The target is PerR from Azospirillum, a putative LysR family transcriptional regulator and peroxide resistance protein. Its site combines an exposed strand edge, a largely nonpolar helical surface and loops bearing charged residues.

Target sequence: MAGRLPLTQLRAFEAACRLGSFAAAAQELAVTPSAVSHAIRELERMLGTVLFQRSPRKIEPTPEGRTLYRHVMNGFDQLQRGLQEITTAGPARIRVHCAPSFAAQWLSPRLGRFLGLFPAVELKLSASPDYPLFPSEEYDLSIVYGEPRQTDVVAIPLGQETVCPLCAPAIASRVTAIDDLLSVPLVRSDHNRVTWPMWFDANSAIAATPAGPRFDRSFMAIAAAVNGVGVVLESTRLAERELQSGQLVAPLEGQSQSLRHVAHWMVWPKGAERKHAFRCFVTWLVEELGIPRIDFDKTAPGHRTPPG

The starting binder, 67 residues long, is the first baseline: MPKVIVEISDDNVSAFAQNLLDMLDVKDVKVTPSTPEGKNKKGIKILYLEFDKDGKVSKAKLEDKKN

Modelled complex:
Amino acid sequence: MAGRLPLTQLRAFEAACRLGSFAAAAQELAVTPSAVSHAIRELERMLGTVLFQRSPRKIEPTPEGRTLYRHVMNGFDQLQRGLQEITTAGPARIRVHCAPSFAAQWLSPRLGRFLGLFPAVELKLSASPDYPLFPSEEYDLSIVYGEPRQTDVVAIPLGQETVCPLCAPAIASRVTAIDDLLSVPLVRSDHNRVTWPMWFDANSAIAATPAGPRFDRSFMAIAAAVNGVGVVLESTRLAERELQSGQLVAPLEGQSQSLRHVAHWMVWPKGAERKHAFRCFVTWLVEELGIPRIDFDKTAPGHRTPPG
Amino acid sequence: MPKVIVEISDDNVSAFAQNLLDMLDVKDVKVTPSTPEGKNKKGIKILYLEFDKDGKVSKAKLEDKKN
Repeated sequence: MAGRLPLTQLRAFEAACRLGSFAAAAQELAVTPSAVSHAIRELERMLGTVLFQRSPRKIEPTPEGRTLYRHVMNGFDQLQRGLQEITTAGPARIRVHCAPSFAAQWLSPRLGRFLGLFPAVELKLSASPDYPLFPSEEYDLSIVYGEPRQTDVVAIPLGQETVCPLCAPAIASRVTAIDDLLSVPLVRSDHNRVTWPMWFDANSAIAATPAGPRFDRSFMAIAAAVNGVGVVLESTRLAERELQSGQLVAPLEGQSQSLRHVAHWMVWPKGAERKHAFRCFVTWLVEELGIPRIDFDKTAPGHRTPPG
Repeated sequence: MPKVIVEISDDNVSAFAQNLLDMLDVKDVKVTPSTPEGKNKKGIKILYLEFDKDGKVSKAKLEDKKN
């Protein structure tokens, strides 16, 4: 039967790779080192490839061995997660995907508070610009920048964010009117939906071509502004820490119109909310954001608010 | 013990990792530049965090993800 998995041999292989020693693997598996060596040779024969390089002092996986190990490790992890999900004794786990600047600027500084409130919860947080589609085998929920296109999911707006010019105090003394922006570097985040031209237009000002550095992500642009590179156009939610500490100020507050938009959404497939850890995380998140509590019994596929 | 695994998959992974460590007040972990093989691969870093009872980071480890 060509589809039969050689699980005994794969266990020996996984342990030997992880522990770096046939003897250590044998001890963990409660067999002899010769039994481990035999199992691995059988696996190599069945696959028609060598999985370990032989050296006088240690074993090392071949490139084929490293590839197989990654897959075997992930497969056994999936099996163990399946067993844990049907038992009542394991730690509650939630897997969160998050847009990079929200993860870096807003969520990460709050992780200690969350885990202090829910110490039995295990959190996996993946910060990536590559937004998942649901259902996902990797994530229970996602926090995305911009309104999600997928319509068969729950999509919750995370409130409005205020976008305005921010800079270090040293720069602020040079920016006392909108026209002063023409004489300072204007820092840009390339993927932001609220742009300098939009801000100038909203303020009935003739936009000059922005002159200044460009960054891929808001967290980098915010850091540059803290270091006095220029004036950044960014969310006061993302720059909350820098504003609270006085590293950044809003030099045109009271003299200009800020732009407000729903920047981030939380997205999940119906049914994910049955997990306790999910409910803990989402309830905490909306409380921290100061947005309405979610009644999980009333959410349905396709639930969302209209774009603002 | 509360544990967090943070997987960072961004074009600016080293800058992201450094910003994250600064925001968490972690000072005993060094961020080395990723040198992805073949120059076409983005580096992925994994930050393992443990927190103490006061909600502060008690242990941190940063690794490059292996393919």

All structures and binding effects here come from computation rather than measurement.

## Candidate 1

Does N19F improve or worsen binding?

Prediction: Neither; it looks neutral. In the binder's first helix, Asn19 touches target Phe219. Phenylalanine also reaches target Ala104 and Gln105, but binder Met23 loses Gln105, so the changes may offset each other. Asn19 stays.

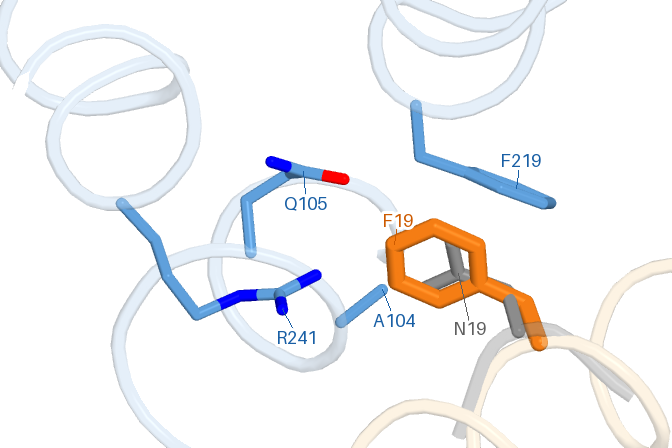
N19F beside target Ala104, Gln105 and Phe219, with the old side chain gray, the new one orange and target residues blue. Throughout, dashed lines are the polar contacts of just the one model drawn; the description keeps to bonds found in a majority of the models.

## Candidate 2

How does V6L affect binding strength?

Prediction: It is essentially unaffected. Either side chain on the binder's first strand rests against target Leu125, and the extra carbon finds no new partner. The baseline keeps Val6.

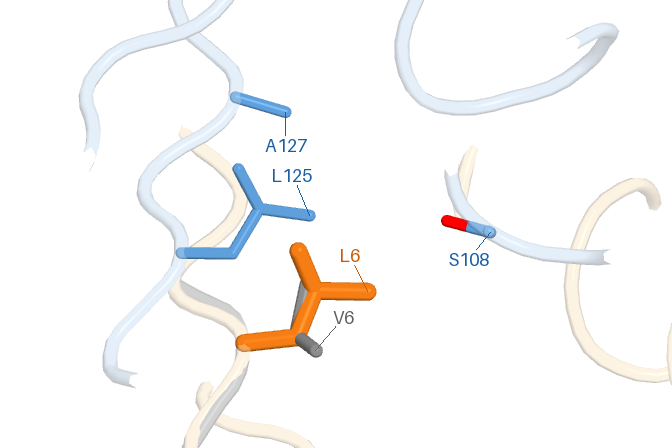
V6L with target Ser108, Leu125 and Ala127.

## Candidate 3

What happens to affinity with L20N?

Prediction: Affinity falls, and the mutation is dropped. The binder's helical Leu20 lies against target Ser108, whereas the variant has no reliable pose. A polar amide probably suits the largely nonpolar surroundings poorly.

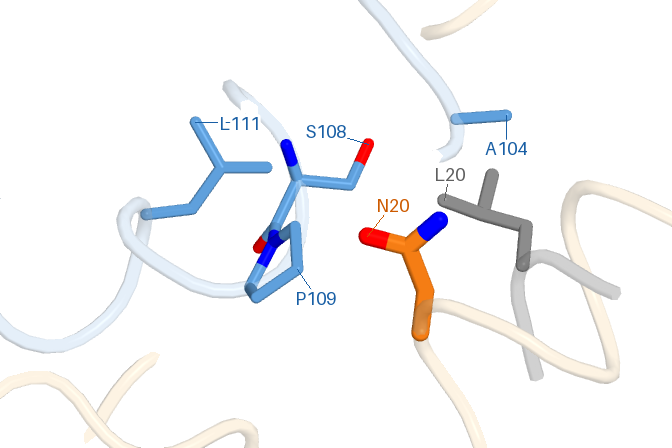
L20N overlaid on the baseline pose, near target Ala104, Ser108 and Leu111.

## Candidate 4

Is L20F affinity-enhancing, affinity-reducing or neutral?

Prediction: Affinity-enhancing. The ring keeps leucine's contact with target Ser108 and adds Ala103, Ala104, Leu111 and Leu125, apparently filling nonpolar space that leucine leaves open. Binder Asn19 also gains a hydrogen bond to target Gln105. L20F joins the baseline.

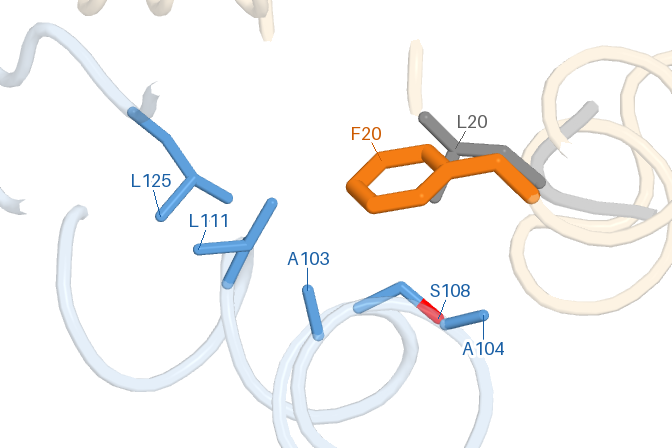
L20F among target Ala103, Ala104, Ser108, Leu111 and Leu125.

## Candidate 5

Is binding gained, preserved or lost with E7D/F20Q/M23E/F51D?

Prediction: Binding declines sharply, with no dependable pose, so the baseline stands. There, binder Glu7 pairs with the target strand and hydrogen-bonds to its Ser126, while binder Phe20, Met23 and Phe51 cover target helices. Making those three polar or charged plausibly removes hydrophobic packing, although no single mutation can be blamed.

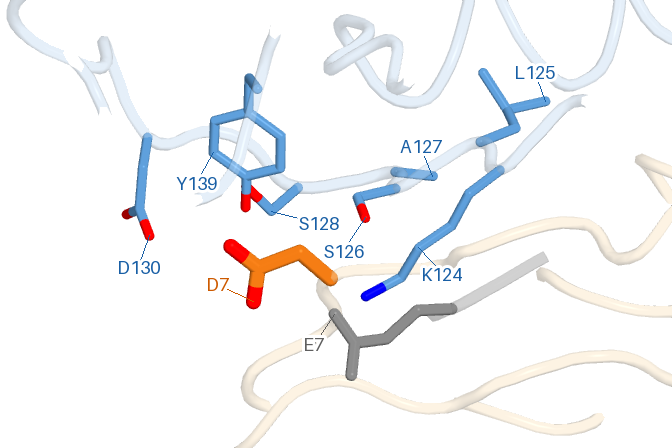
E7D overlaid on the baseline pose, near target Lys124, Ser126 and Ala127.

## Candidate 6

Is N12M good or bad news for binding?

Prediction: Bad news; binding suffers greatly. Asn12, in a binder loop, hydrogen-bonds to target Asp216 and touches Met220. Methionine cannot donate that bond and instead meets target Pro100 and Pro129. Binder Ser9 loses its backbone bond to target Ala127, and binder Asp10 its salt bridge to target Arg217, suggesting that Asn12 positions this whole stretch. It stays.

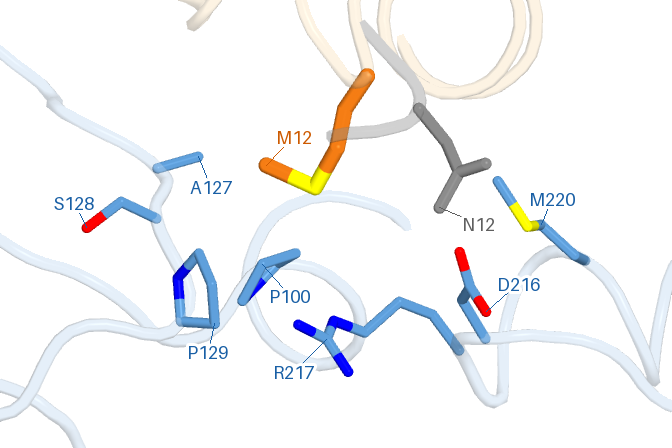
N12M with target Pro100, Pro129, Asp216 and Met220.

## Candidate 7

Does S9I improve or worsen binding?

Prediction: It improves it. Isoleucine preserves the backbone hydrogen bond to target Ala127 and adds packing against Ser128; its branched shape may also favor the binder's strand. Salt bridges appear from binder Glu7 and Asp25 to target Lys124 and Arg241, respectively. S9I is carried forward.

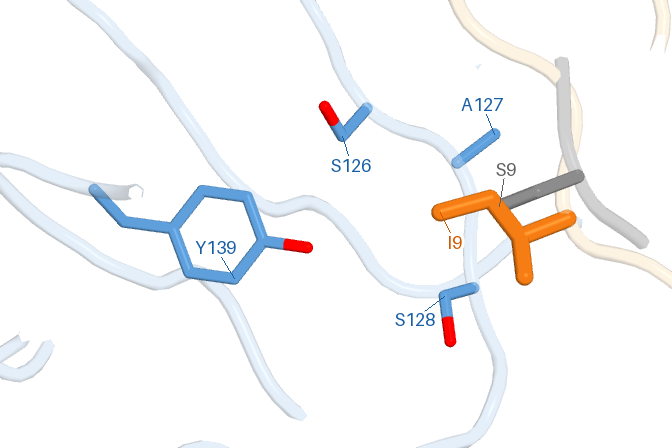
S9I beside target Ala127, Ser128 and Tyr139.

## Candidate 8

What is the impact of K3Y/D10Y/N12E/F16W on binding strength?

Prediction: It decreases steeply, leaving no trustworthy pose and the baseline unchanged. Binder Lys3 only grazes the target, but D10Y removes the charge paired with target Arg217, N12E could repel target Asp216, and F16W could crowd target Pro100 and Phe219. These possible causes cannot be separated.

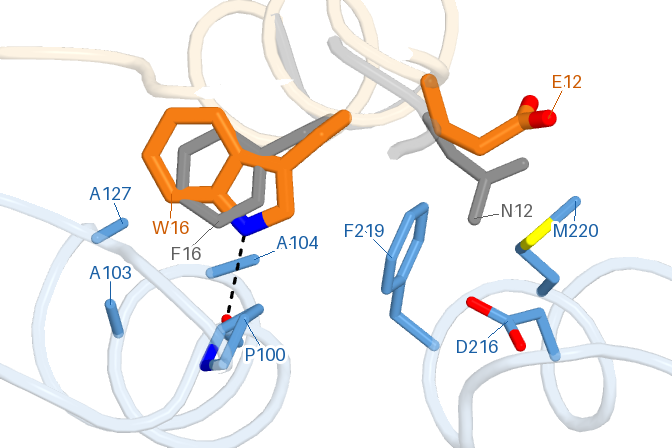
F16W and N12E with target Pro100, Asp216, Phe219 and Met220.

## Candidate 9

What happens to affinity when F16L is introduced?

Prediction: Affinity rises. In the binder's helix, leucine retains target Pro100 and Phe219 but gives up Ala103, Ala104 and Ala127. Binder Phe20 now reaches target Ala127, and binder Asn19 reaches target Ala104, so the smaller residue may let its neighbors settle better. F16L enters the baseline.

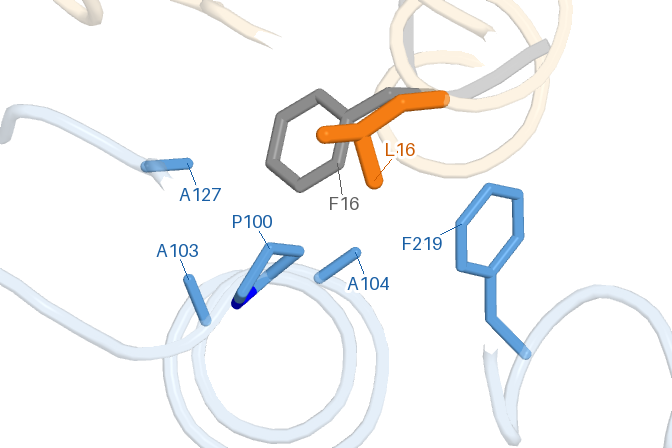
F16L with target Pro100, Ala104, Ala127 and Phe219.

## Candidate 10

Does D11K count as affinity-enhancing, affinity-reducing or neutral?

Prediction: Neutral. The binder's loop residue Asp11 has no lasting target partner, while lysine forms a salt bridge with target Asp216. Binder Lys42 meanwhile loses its bridge to target Asp130, perhaps cancelling the gain. The baseline is unchanged.

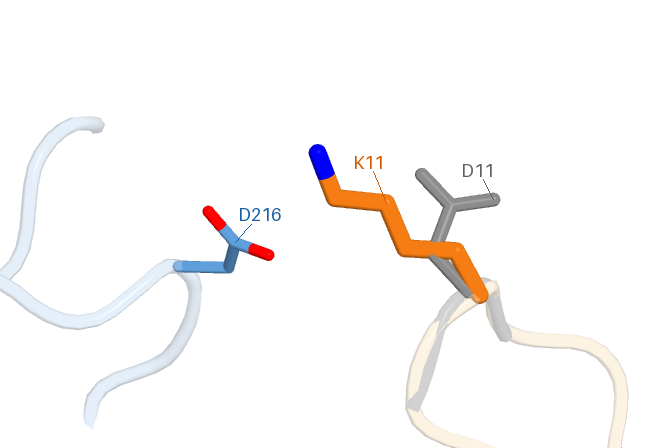
D11K beside target Asp216.

## Candidate 11

Is binding gained, preserved or lost with L16A/Q18E/N19V/K59S?

Prediction: It is preserved. Binder positions 18 and 59 make no persistent target contact before or after. Positions 16 and 19 still touch target Phe219 but let go of Pro100, Ala104 and Gln105. The contacts do not explain why this costs so little. The set is not adopted.

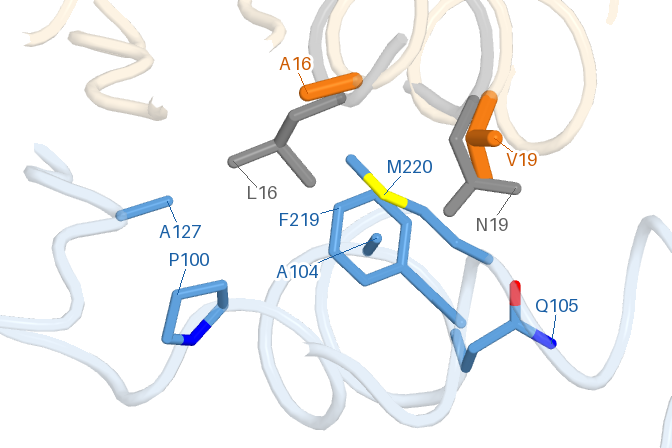
N19V and L16A with target Pro100, Ala104, Gln105 and Phe219.

## Candidate 12

Is N19V alone good or bad news for binding?

Prediction: It is neutral news. Valine keeps asparagine's contacts with target Ala104 and Phe219 but lacks the hydrogen bond to Gln105, which therefore seems dispensable. The baseline retains Asn19.

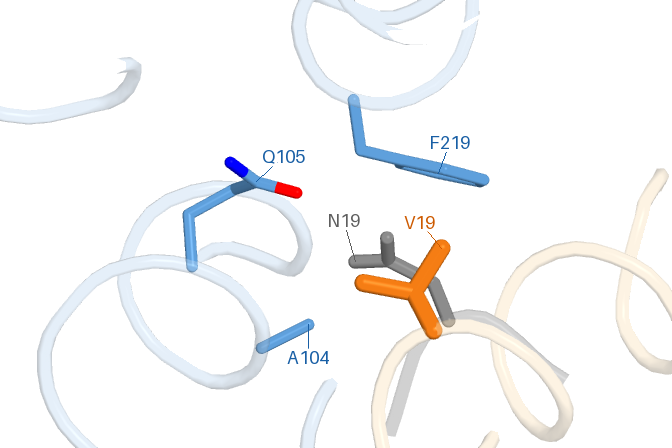
N19V with target Ala104, Gln105 and Phe219.

## Candidate 13

Does V6I/D11K/S14D/G55H improve or worsen binding?

Prediction: It improves it, and all four mutations are kept. In a binder loop, Gly55 only brushes target Gly112; histidine hydrogen-bonds to that residue's backbone and lies against it and Arg113. Binder Lys11 bridges to target Asp216, binder Ile6 meets target Leu125 as valine does, and binder position 14 still lacks a steady partner. His55 is a plausible contributor, since D11K alone looks neutral, but no candidate isolates it.

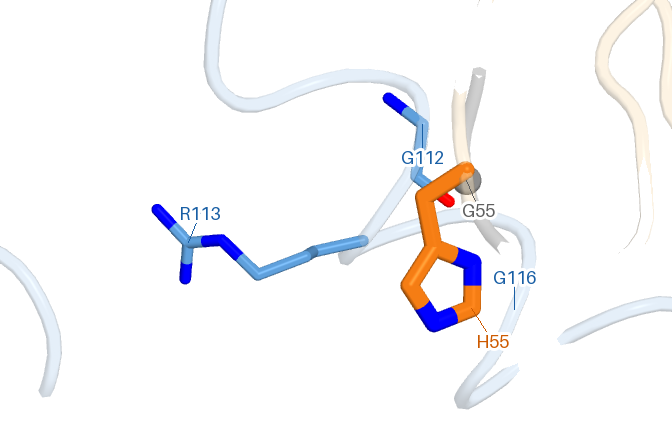
G55H beside target Gly112, Arg113 and Gly116.

## Candidate 14

How does F20W affect binding strength?

Prediction: It decreases greatly, so binder Phe20 stays. Tryptophan keeps phenylalanine's partners, adds target Leu125 and hydrogen-bonds to Ser108. However, binder Met23 and Leu24 lose target Pro109 and Ser108, respectively. The larger ring may displace the helix, though the contacts alone hardly explain so large a drop.

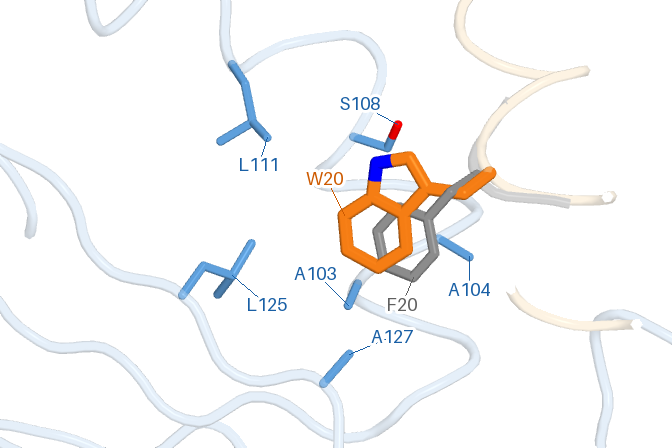
F20W among target Ala103, Ala104, Ser108, Leu125 and Ala127.

## What the target wants

The best design is candidate 13, which carries V6I/S9I/D11K/S14D/F16L/L20F/G55H and is predicted to bind far better than the start.

Final sequence: MPKVIIEIIDKNVDALAQNFLDMLDVKDVKVTPSTPEGKNKKGIKILYLEFDKDHKVSKAKLEDKKN

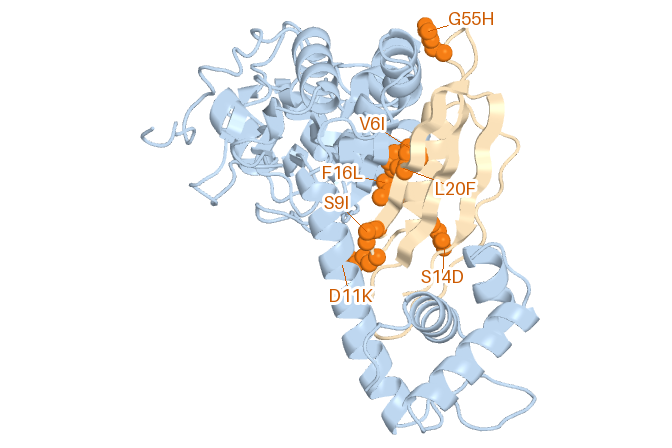
The final complex, with the target pale blue, the binder pale orange and side chains that differ from the start as orange spheres.

The predictions favor a binder strand whose backbone pairs with target Leu125 and Ala127, with an aliphatic residue at binder position 6 and isoleucine at 9. On the binder's helix they favor phenylalanine at 20 and leucine over phenylalanine at 16, while 19 tolerates varied side chains.

The best model also keeps binder Met23 and Phe51 against target helices, binder Asn12 bonded to target Asp216, and binder Asp10 paired with target Arg217. Binder Lys11 and His55 are favored only as part of a group. The predictions argue against methionine at 12, asparagine or tryptophan at 20, and making several hydrophobic contact residues polar at once. Fit appears to matter more than added contacts.